# A nanobody against an autotransporter domain from Devosia

The target was an autotransporter domain-containing protein from Devosia sp. Root635, possibly just one domain of it. The site was a patch of β-strands and adjoining loops, rich in small and nonpolar side chains. Every complex described here was modelled, so both contacts and binding outcomes are predictions rather than measurements.

Target sequence: MPYVSVATSLVPMAGVTLALKAETGVELADPLDGAAGRTAALDLGATWLLTPDITLSANLAAQQEWGLFDESIGRSVRMATLGARYAVSERFTYGARLSWSRHDDPGASYDKAGLALSLRGDF

Starting nanobody: QVQLVESGGGLVQAGGSLRLSCGASGTSSIIDMYGWYRQASGKQRELVASIYSDGTSDYADSVKGRFTISRDNAKNTVYLQMNSLKPEDTAVYYCKAVYLEKSDADSYWGQGTQVTVSS

Here is the predicted structure of the unmutated complex.
């Protein structure tokens, strides 16, 4: 399926990484129907190392889908995430992530918000 | 598989100096950040000093002016010069190396080296 994808990253200062991914393409949604769609996606991320134990992150993402011949069936998702990880010991890392998204579909739209807490252990 | 090996610990009289070294092997990449930590018997491990790849560094208040962190990127080695040592500096000293990833950080620890400061 034809699509174009670009991904790049850069380090604007010590301890900070920025990443970009952008993607667009055309898909056959159902070959038996002949239905087809266009997609576009963007992902922007930043990660920074505040101390050897603390890592922060932020991410913005957007995804859009359209029908090739019927734009009334377009869908979009926009999302933002903030995260932090804290290595409390050599084996355990706590994480927290806040997320927000807006989903826009024909006929229905909704927002989501979430908090995820995590504990990772390395043995 | 990154391995860190500390060296340079030992016994020293109060007022003396020691230089710790920590060499990283198993990688050709420059470490994004090193930290030196210490853990005295019965206490929590504490960050003593940290240094970014560009040499930017930070210190705990208890060691400012006495300790100096430095690094040699060509050798993948971090150092801690400890001057004017006090008995309170007695601890096992650990180095930590951190690589920054897209959305996370990978880290590795050394085994530790004992520093004992006698009065």
């Amino acid at each position: 399926m034809p699509y174009v994808s670009v991904a790049t990253s850069l380090v604007p200062m010590a301890g900070v990484t920025l990443a970009l991914k952008a993607e667009t393409g055309v898909e056959l949604a159902d070959p038996l129907d002949g239905a087809a769609g266009r997609t576009a996606a963007l992902d922007l991320g930043a990660t920074w190392l505040l101390t050897p134990d603390i890592t922060l992150s932020a991410n913005l993402a957007a995804q859009q889908e359209w029908g090739l011949f019927d734009e009334s069936i377009g869908r979009s998702v926009r999302m933002a995430t903030l995260g932090a990880r804290y290595a409390v010991s050599e084996r355990f890392t706590y994480g927290a992530r806040l997320s927000w998204s807006r989903h826009d579909d024909p006929g229905a739209s909704y927002d989501k918000a979430g908090l995820a807490l995590s504990l990772r252990g390395d043995f | 598989q990154v391995q860190l090996v500390e060296s340079g610990g030992g016994l020293v009289q109060a007022g003396g100096s020691l230089r710790l070294s920590c060499g990283a092997s198993g990688t050709s990449s420059i470490i994004d950040m090193y930290g030196w930590y210490r853990q005295a018997s019965g206490k929590q491990r504490e960050l003593v000093a940290s240094i970014y790849s560009d040499g930017t560094s930070d210190y705990a208040d208890s060691v400012k002016g006495r300790f100096t962190i430095s690094r040699d990127n060509a050798k993948n080695t971090v150092y801690l010069q400890m001057n004017s040592l006090k008995p309170e500096d007695t601890a096992v000293y650990y180095c930590k190396a951190v690589y920054l990833e897209k959305s996370d950080a990978d880290s590795y620890w050394g085994q530790g080296t004992q520093v004992t400061v006698s009065s």

Numbering runs sequentially along each chain, without an antibody scheme. In the starting model, binder M33, L47, S50, K96 and V98 surrounded target P52, while binder Y37 and K96 engaged target D53. CDR3 reached across the strands, and binder R45 and D104 formed salt bridges with target E90 and R85, respectively. Each design was made from, and compared with, the best so far, called the parent sequence.

## The proline loop and neighbouring strands

The first design was G35W in CDR1, where the glycine had only grazed target P52. It ranked far lower than the parent sequence. No reliable binding mode emerged, probably because an indole could not fit in the crowded space around the proline.

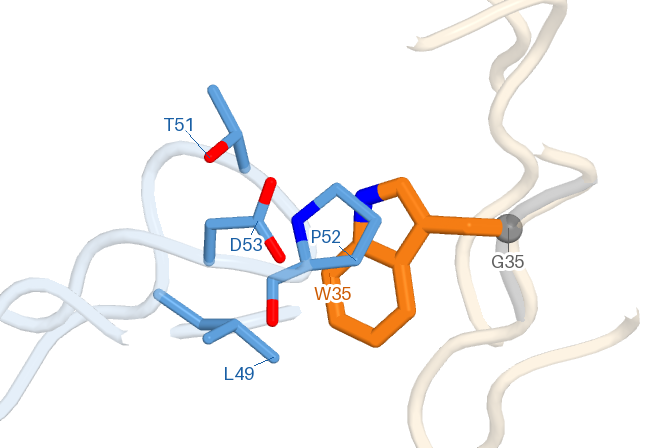
G35W near target L49, T51, P52 and D53, with the old side chain gray, the new one orange and target residues blue. These views use one predicted model apiece and draw its polar contacts as dashes; the text goes by what most predictions agree on, which may be fewer bonds.

E101H/K102R changed CDR3, where E101 had skimmed target T47, and K102 had rested on target A19 while hydrogen bonding to T47 through its backbone. Predicted affinity fell sharply. The nanobody could not be placed with confidence, leaving it unclear whether the lost negative charge or the bulkier arginine mattered.

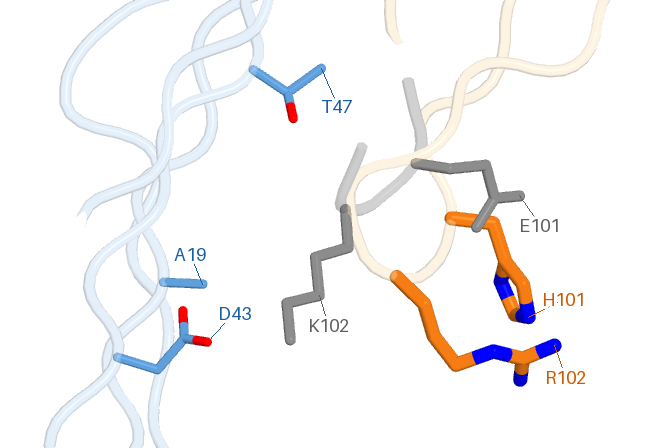
E101H/K102R beside target A19, D43 and T47.

In CDR2, S50L/Y52L replaced a serine lying against target P52 and a tyrosine that covered target A14 and G15 and hydrogen bonded to the backbone of target L49 and L50. Predicted binding was much weaker, and the orientation became uncertain. One leucine may have crowded the proline, and the other lacked the tyrosine's hydroxyl, but their effects were not separated.

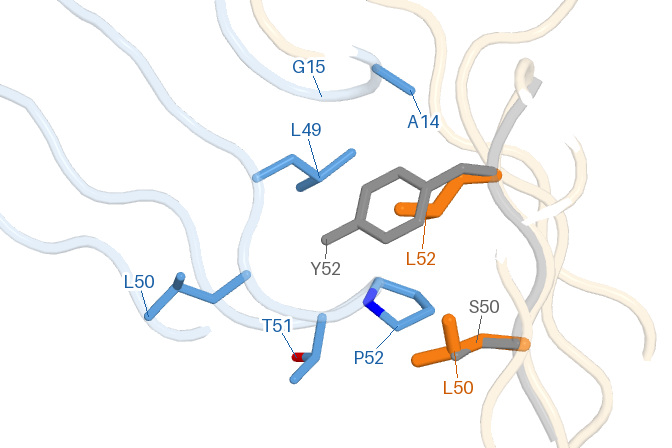
S50L/Y52L with target A14, G15 and L49 through P52.

L100F/A105D altered a leucine seated on target G15, V16 and T47 and an alanine brushing target L49 and T55. This design ranked far lower and gave no convincing complex. Either a rigid ring in the leucine's place or a charge beside nonpolar target L49 could have been responsible.

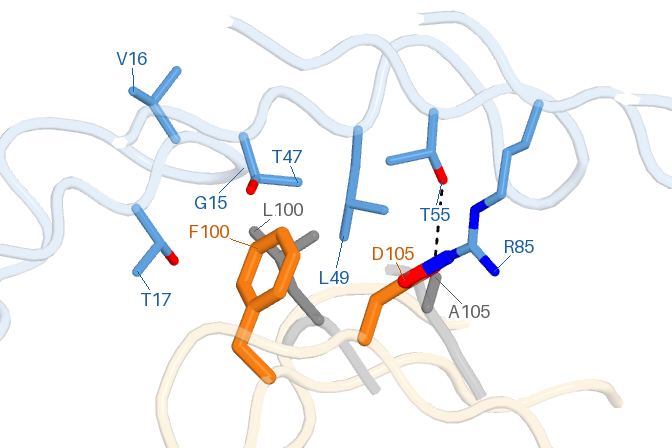
L100F/A105D among target G15, V16, T47, L49 and T55.

Y52P/L100T changed the two binder residues that met over target G15. Predicted affinity was much lower, with no dependable placement. Proline may have distorted CDR2, or threonine may have offered the strands too little nonpolar surface.

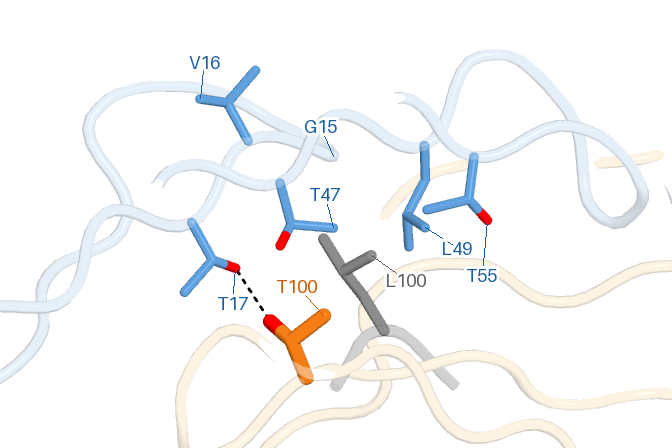
L100T near target G15, V16, T17 and T47.

Y52N/L100I replaced the same pair, the tyrosine bonded to the target backbone and the leucine on target G15, V16 and T47. It ranked about level with the parent sequence, which was kept. Binder N52 still touched target A14 but lost the hydrogen bonds, while I100 lay against target T17, T47 and L49. Binder D32 also gained contact with target L49, R45 packed against target E90, and the S103 backbone bonded to target T47. These gains may have offset the losses, so the tyrosine was replaceable in at least this setting.

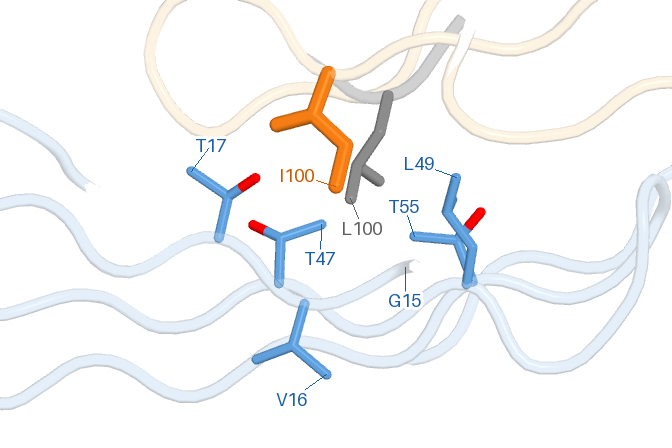
L100I with target G15, T17, T47 and L49.

M33R/A105Y exchanged a methionine spanning target L49, T51 and P52, along with the alanine at the edge of target L49 and T55. Predicted binding weakened greatly, and no trustworthy arrangement was found. A charge on that largely nonpolar patch was a plausible cause, as was the tyrosine's bulk.

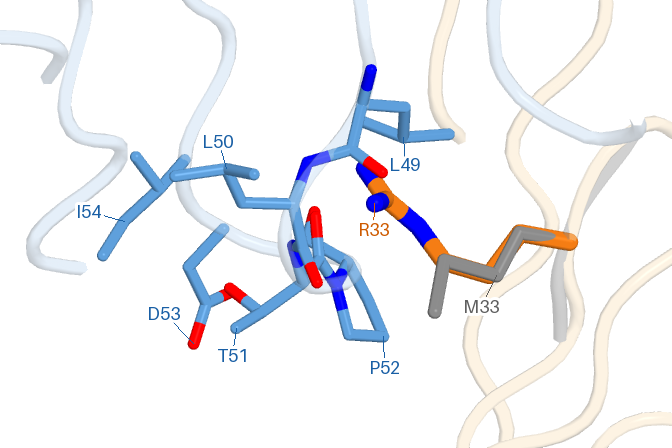
M33R alongside target L49 through I54.

Y34M/S103P involved two marginal contacts, binder Y34 with target P52 and binder S103 with target T47. The design ranked lower. M34 made no lasting contact and P103 stayed peripheral. Although binder Y37 gained contact with target P52, the K102 backbone lost its hydrogen bond to target T47. Proline may have constrained CDR3 unfavourably, though the methionine could also have contributed.

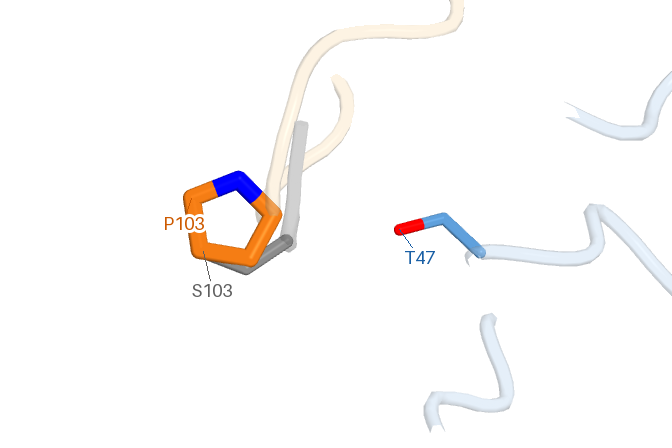
S103P next to target T47.

V98A trimmed a CDR3 side chain nestled against target L49 and P52. Predicted affinity dropped steeply, and the model lost a well-defined binding mode. Since this edit stood alone, the valine's two methyl groups probably supplied important hydrophobic packing.

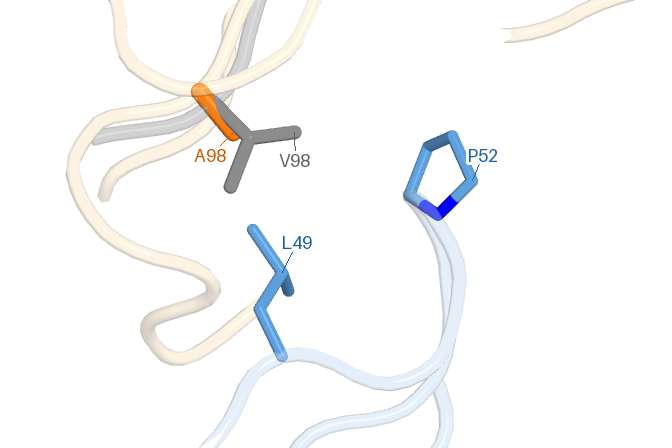
V98A beside target L49 and P52.

## CDR2 and CDR3 around target residues 14 to 19

Y52W/D54G changed two binder residues touching target A14, the tyrosine also reaching target G15 and the L49 and L50 backbone. It ranked far below the parent sequence, without a credible docked position. Tryptophan may have been too large, or glycine may have loosened the CDR2 turn.

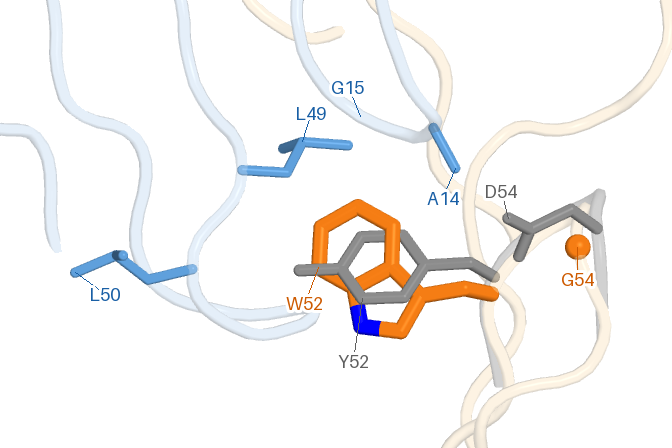
Y52W/D54G with target A14, G15, L49 and L50.

S103L replaced the CDR3 serine that had made only glancing contact with target T47. Predicted affinity rose, and this design became the parent sequence. The leucine spread over target T17, A19, G45 and A46, and its backbone hydrogen bonded to T47. The binder K102 backbone switched from target T47 to T17, while binder L100 and D104 gave up their packing against target G15 and R85, respectively. The small target residues probably left a shallow hollow that leucine could fill. Unlike the earlier proline, it also kept a backbone NH available for bonding.

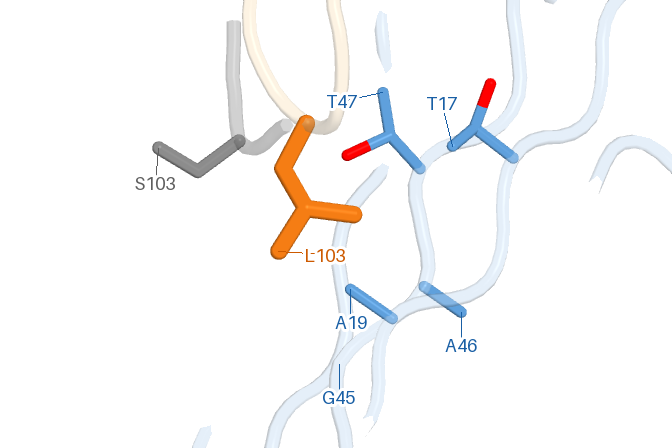
S103L among target T17, A19, G45, A46 and T47.

With L103 in place, D54F swapped the CDR2 aspartate that leaned on target A14. Predicted binding was far weaker, and the complex was poorly defined. The old contact did not explain so large a loss, though the turn may have favoured a short polar residue.

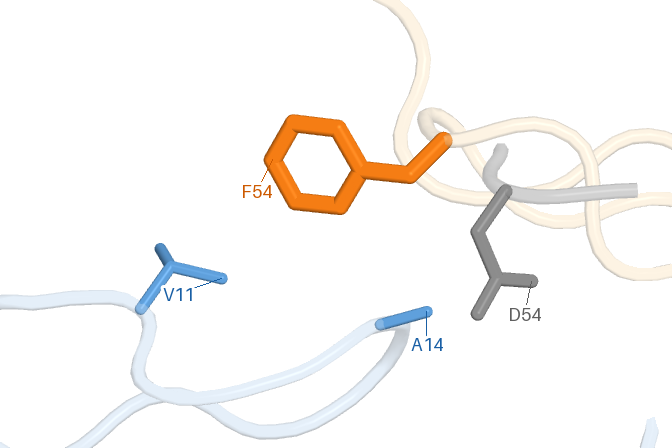
D54F near target V11 and A14.

## The loop at target D53 and the strand face

M33N/K96Q altered the methionine on target L49, T51 and P52, and a lysine that touched target P52, hydrogen bonded to its backbone and formed a salt bridge with D53. The design ranked much lower and could not be positioned reliably. It removed nonpolar surface and a complementary charge together, and either loss might have sufficed.

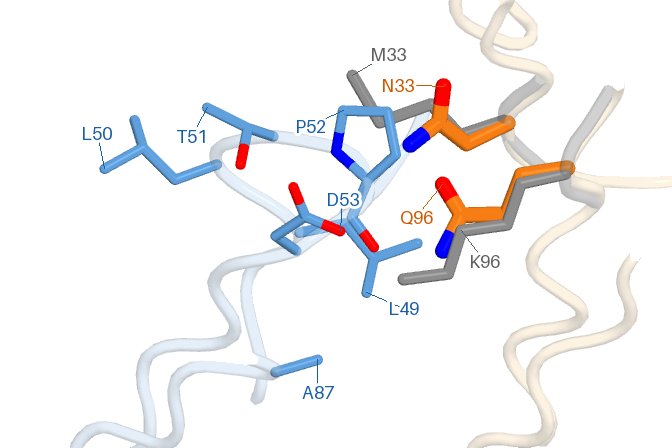
M33N/K96Q with target L49, T51, P52 and D53.

L100I/K102Y changed a leucine that now touched target V16, T17, T47 and L49, and a lysine engaged only through its backbone bond to target T17. Predicted binding was stronger, so both edits joined S103L in the parent sequence. I100 kept the leucine's contacts and added target G15. Y102 lay over target A19 and G45 and hydrogen bonded to target D43 and N59. Binder L103 shifted from target A19 and A46 to S57 and N59, and binder D104 recovered its salt bridge with target R85. Tyrosine plausibly suited this spot because its ring could cover small residues while its hydroxyl reached polar ones, but neither edit was tested alone.

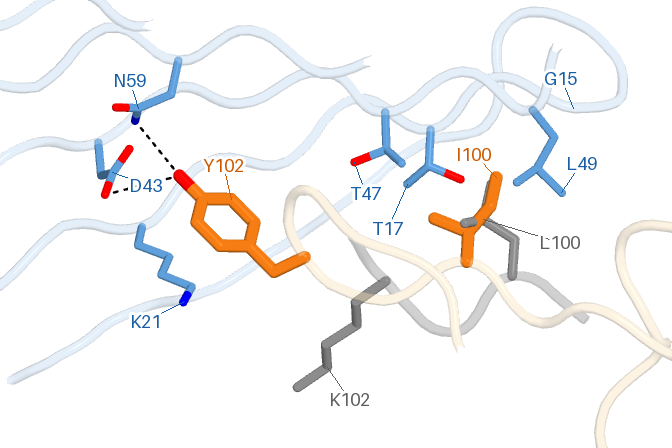
L100I/K102Y with target G15, T17, D43, T47, L49 and N59.

## The flanks of CDR1 and CDR2

I30T changed a CDR1 residue with no persistent target contact. Predicted affinity was essentially unchanged, and the edit was not kept. Threonine also stayed clear of the target, which probably explained the tolerance.

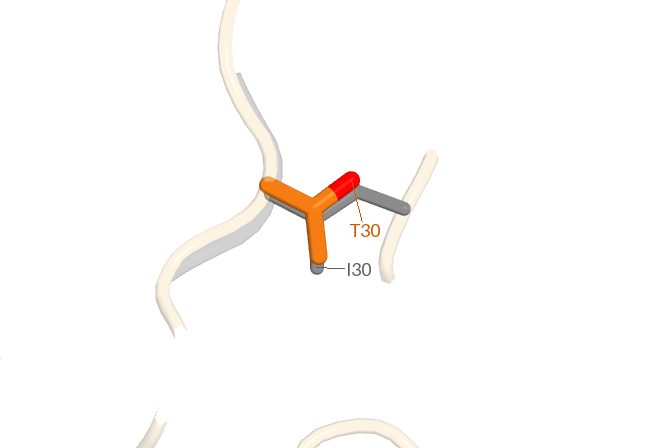
I30T, with no target residue near enough to draw.

S28D/S57A replaced two binder serines, in CDR1 and CDR2, neither regularly touching the target. The design ranked much like the parent sequence, which stayed in place. Neither new residue engaged the target, so the added charge presumably faced solvent.

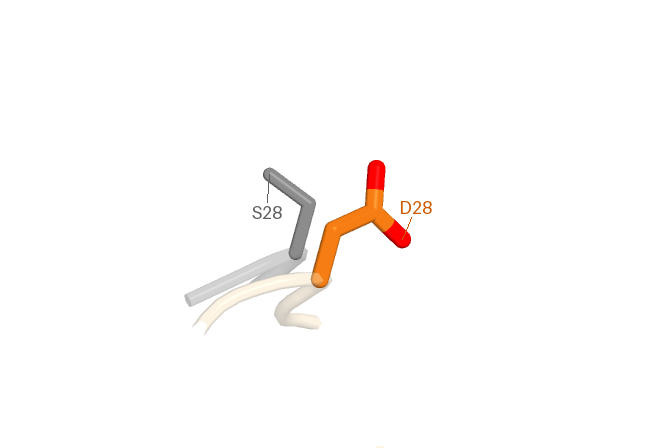
S28D, with no target residue within drawing range.

S57A alone removed the hydroxyl from that same outlying CDR2 serine. Predicted binding held about steady, and the edit was not carried forward. Alanine again found no stable partner, suggesting that the paired edits had not concealed opposing effects.

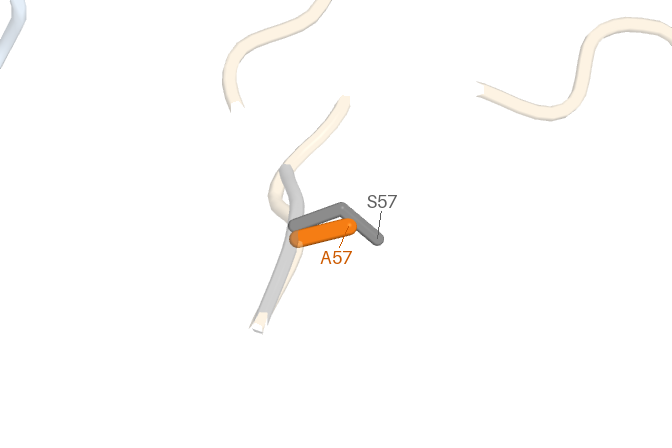
Binder S57A, with no target residue close enough to show.

## The whole interface

The best design was L100I/K102Y/S103L. It ranked higher than the starting nanobody, and its interface was predicted with moderate confidence.

Final sequence: QVQLVESGGGLVQAGGSLRLSCGASGTSSIIDMYGWYRQASGKQRELVASIYSDGTSDYADSVKGRFTISRDNAKNTVYLQMNSLKPEDTAVYYCKAVYIEYLDADSYWGQGTQVTVSS

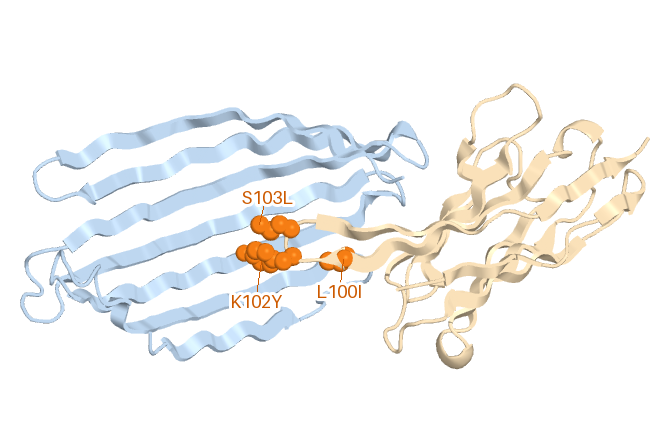
The final complex, with the target pale blue, the binder pale orange and the L100I/K102Y/S103L side chains as orange spheres.

The predictions favoured a close, largely nonpolar fit around target L49 and P52, supplied by binder M33, L47 and V98, with small residues at binder positions 35 and 50. Single edits supported keeping G35 and V98, whereas the evidence for M33, S50 and K96 came from pairs. Polar contacts framed this fit: binder Y37 and K96 met target D53, binder R45 met target E90, and binder D104 met target R85. In CDR2, Y52 and D54 were retained, although N52 was tolerated alongside I100.

On the strands, the predictions favoured branched aliphatic side chains at binder positions 100 and 103, backbone hydrogen bonds to target T47, and, together with I100, a tyrosine at 102 reaching target D43 and N59. They argued against large aromatics at binder 35 or 54 and against shrinking 98. Less certainly, because those edits came in pairs, they also disfavoured polar replacements at 33, proline at 52 or 103, and charge or bulk at 105.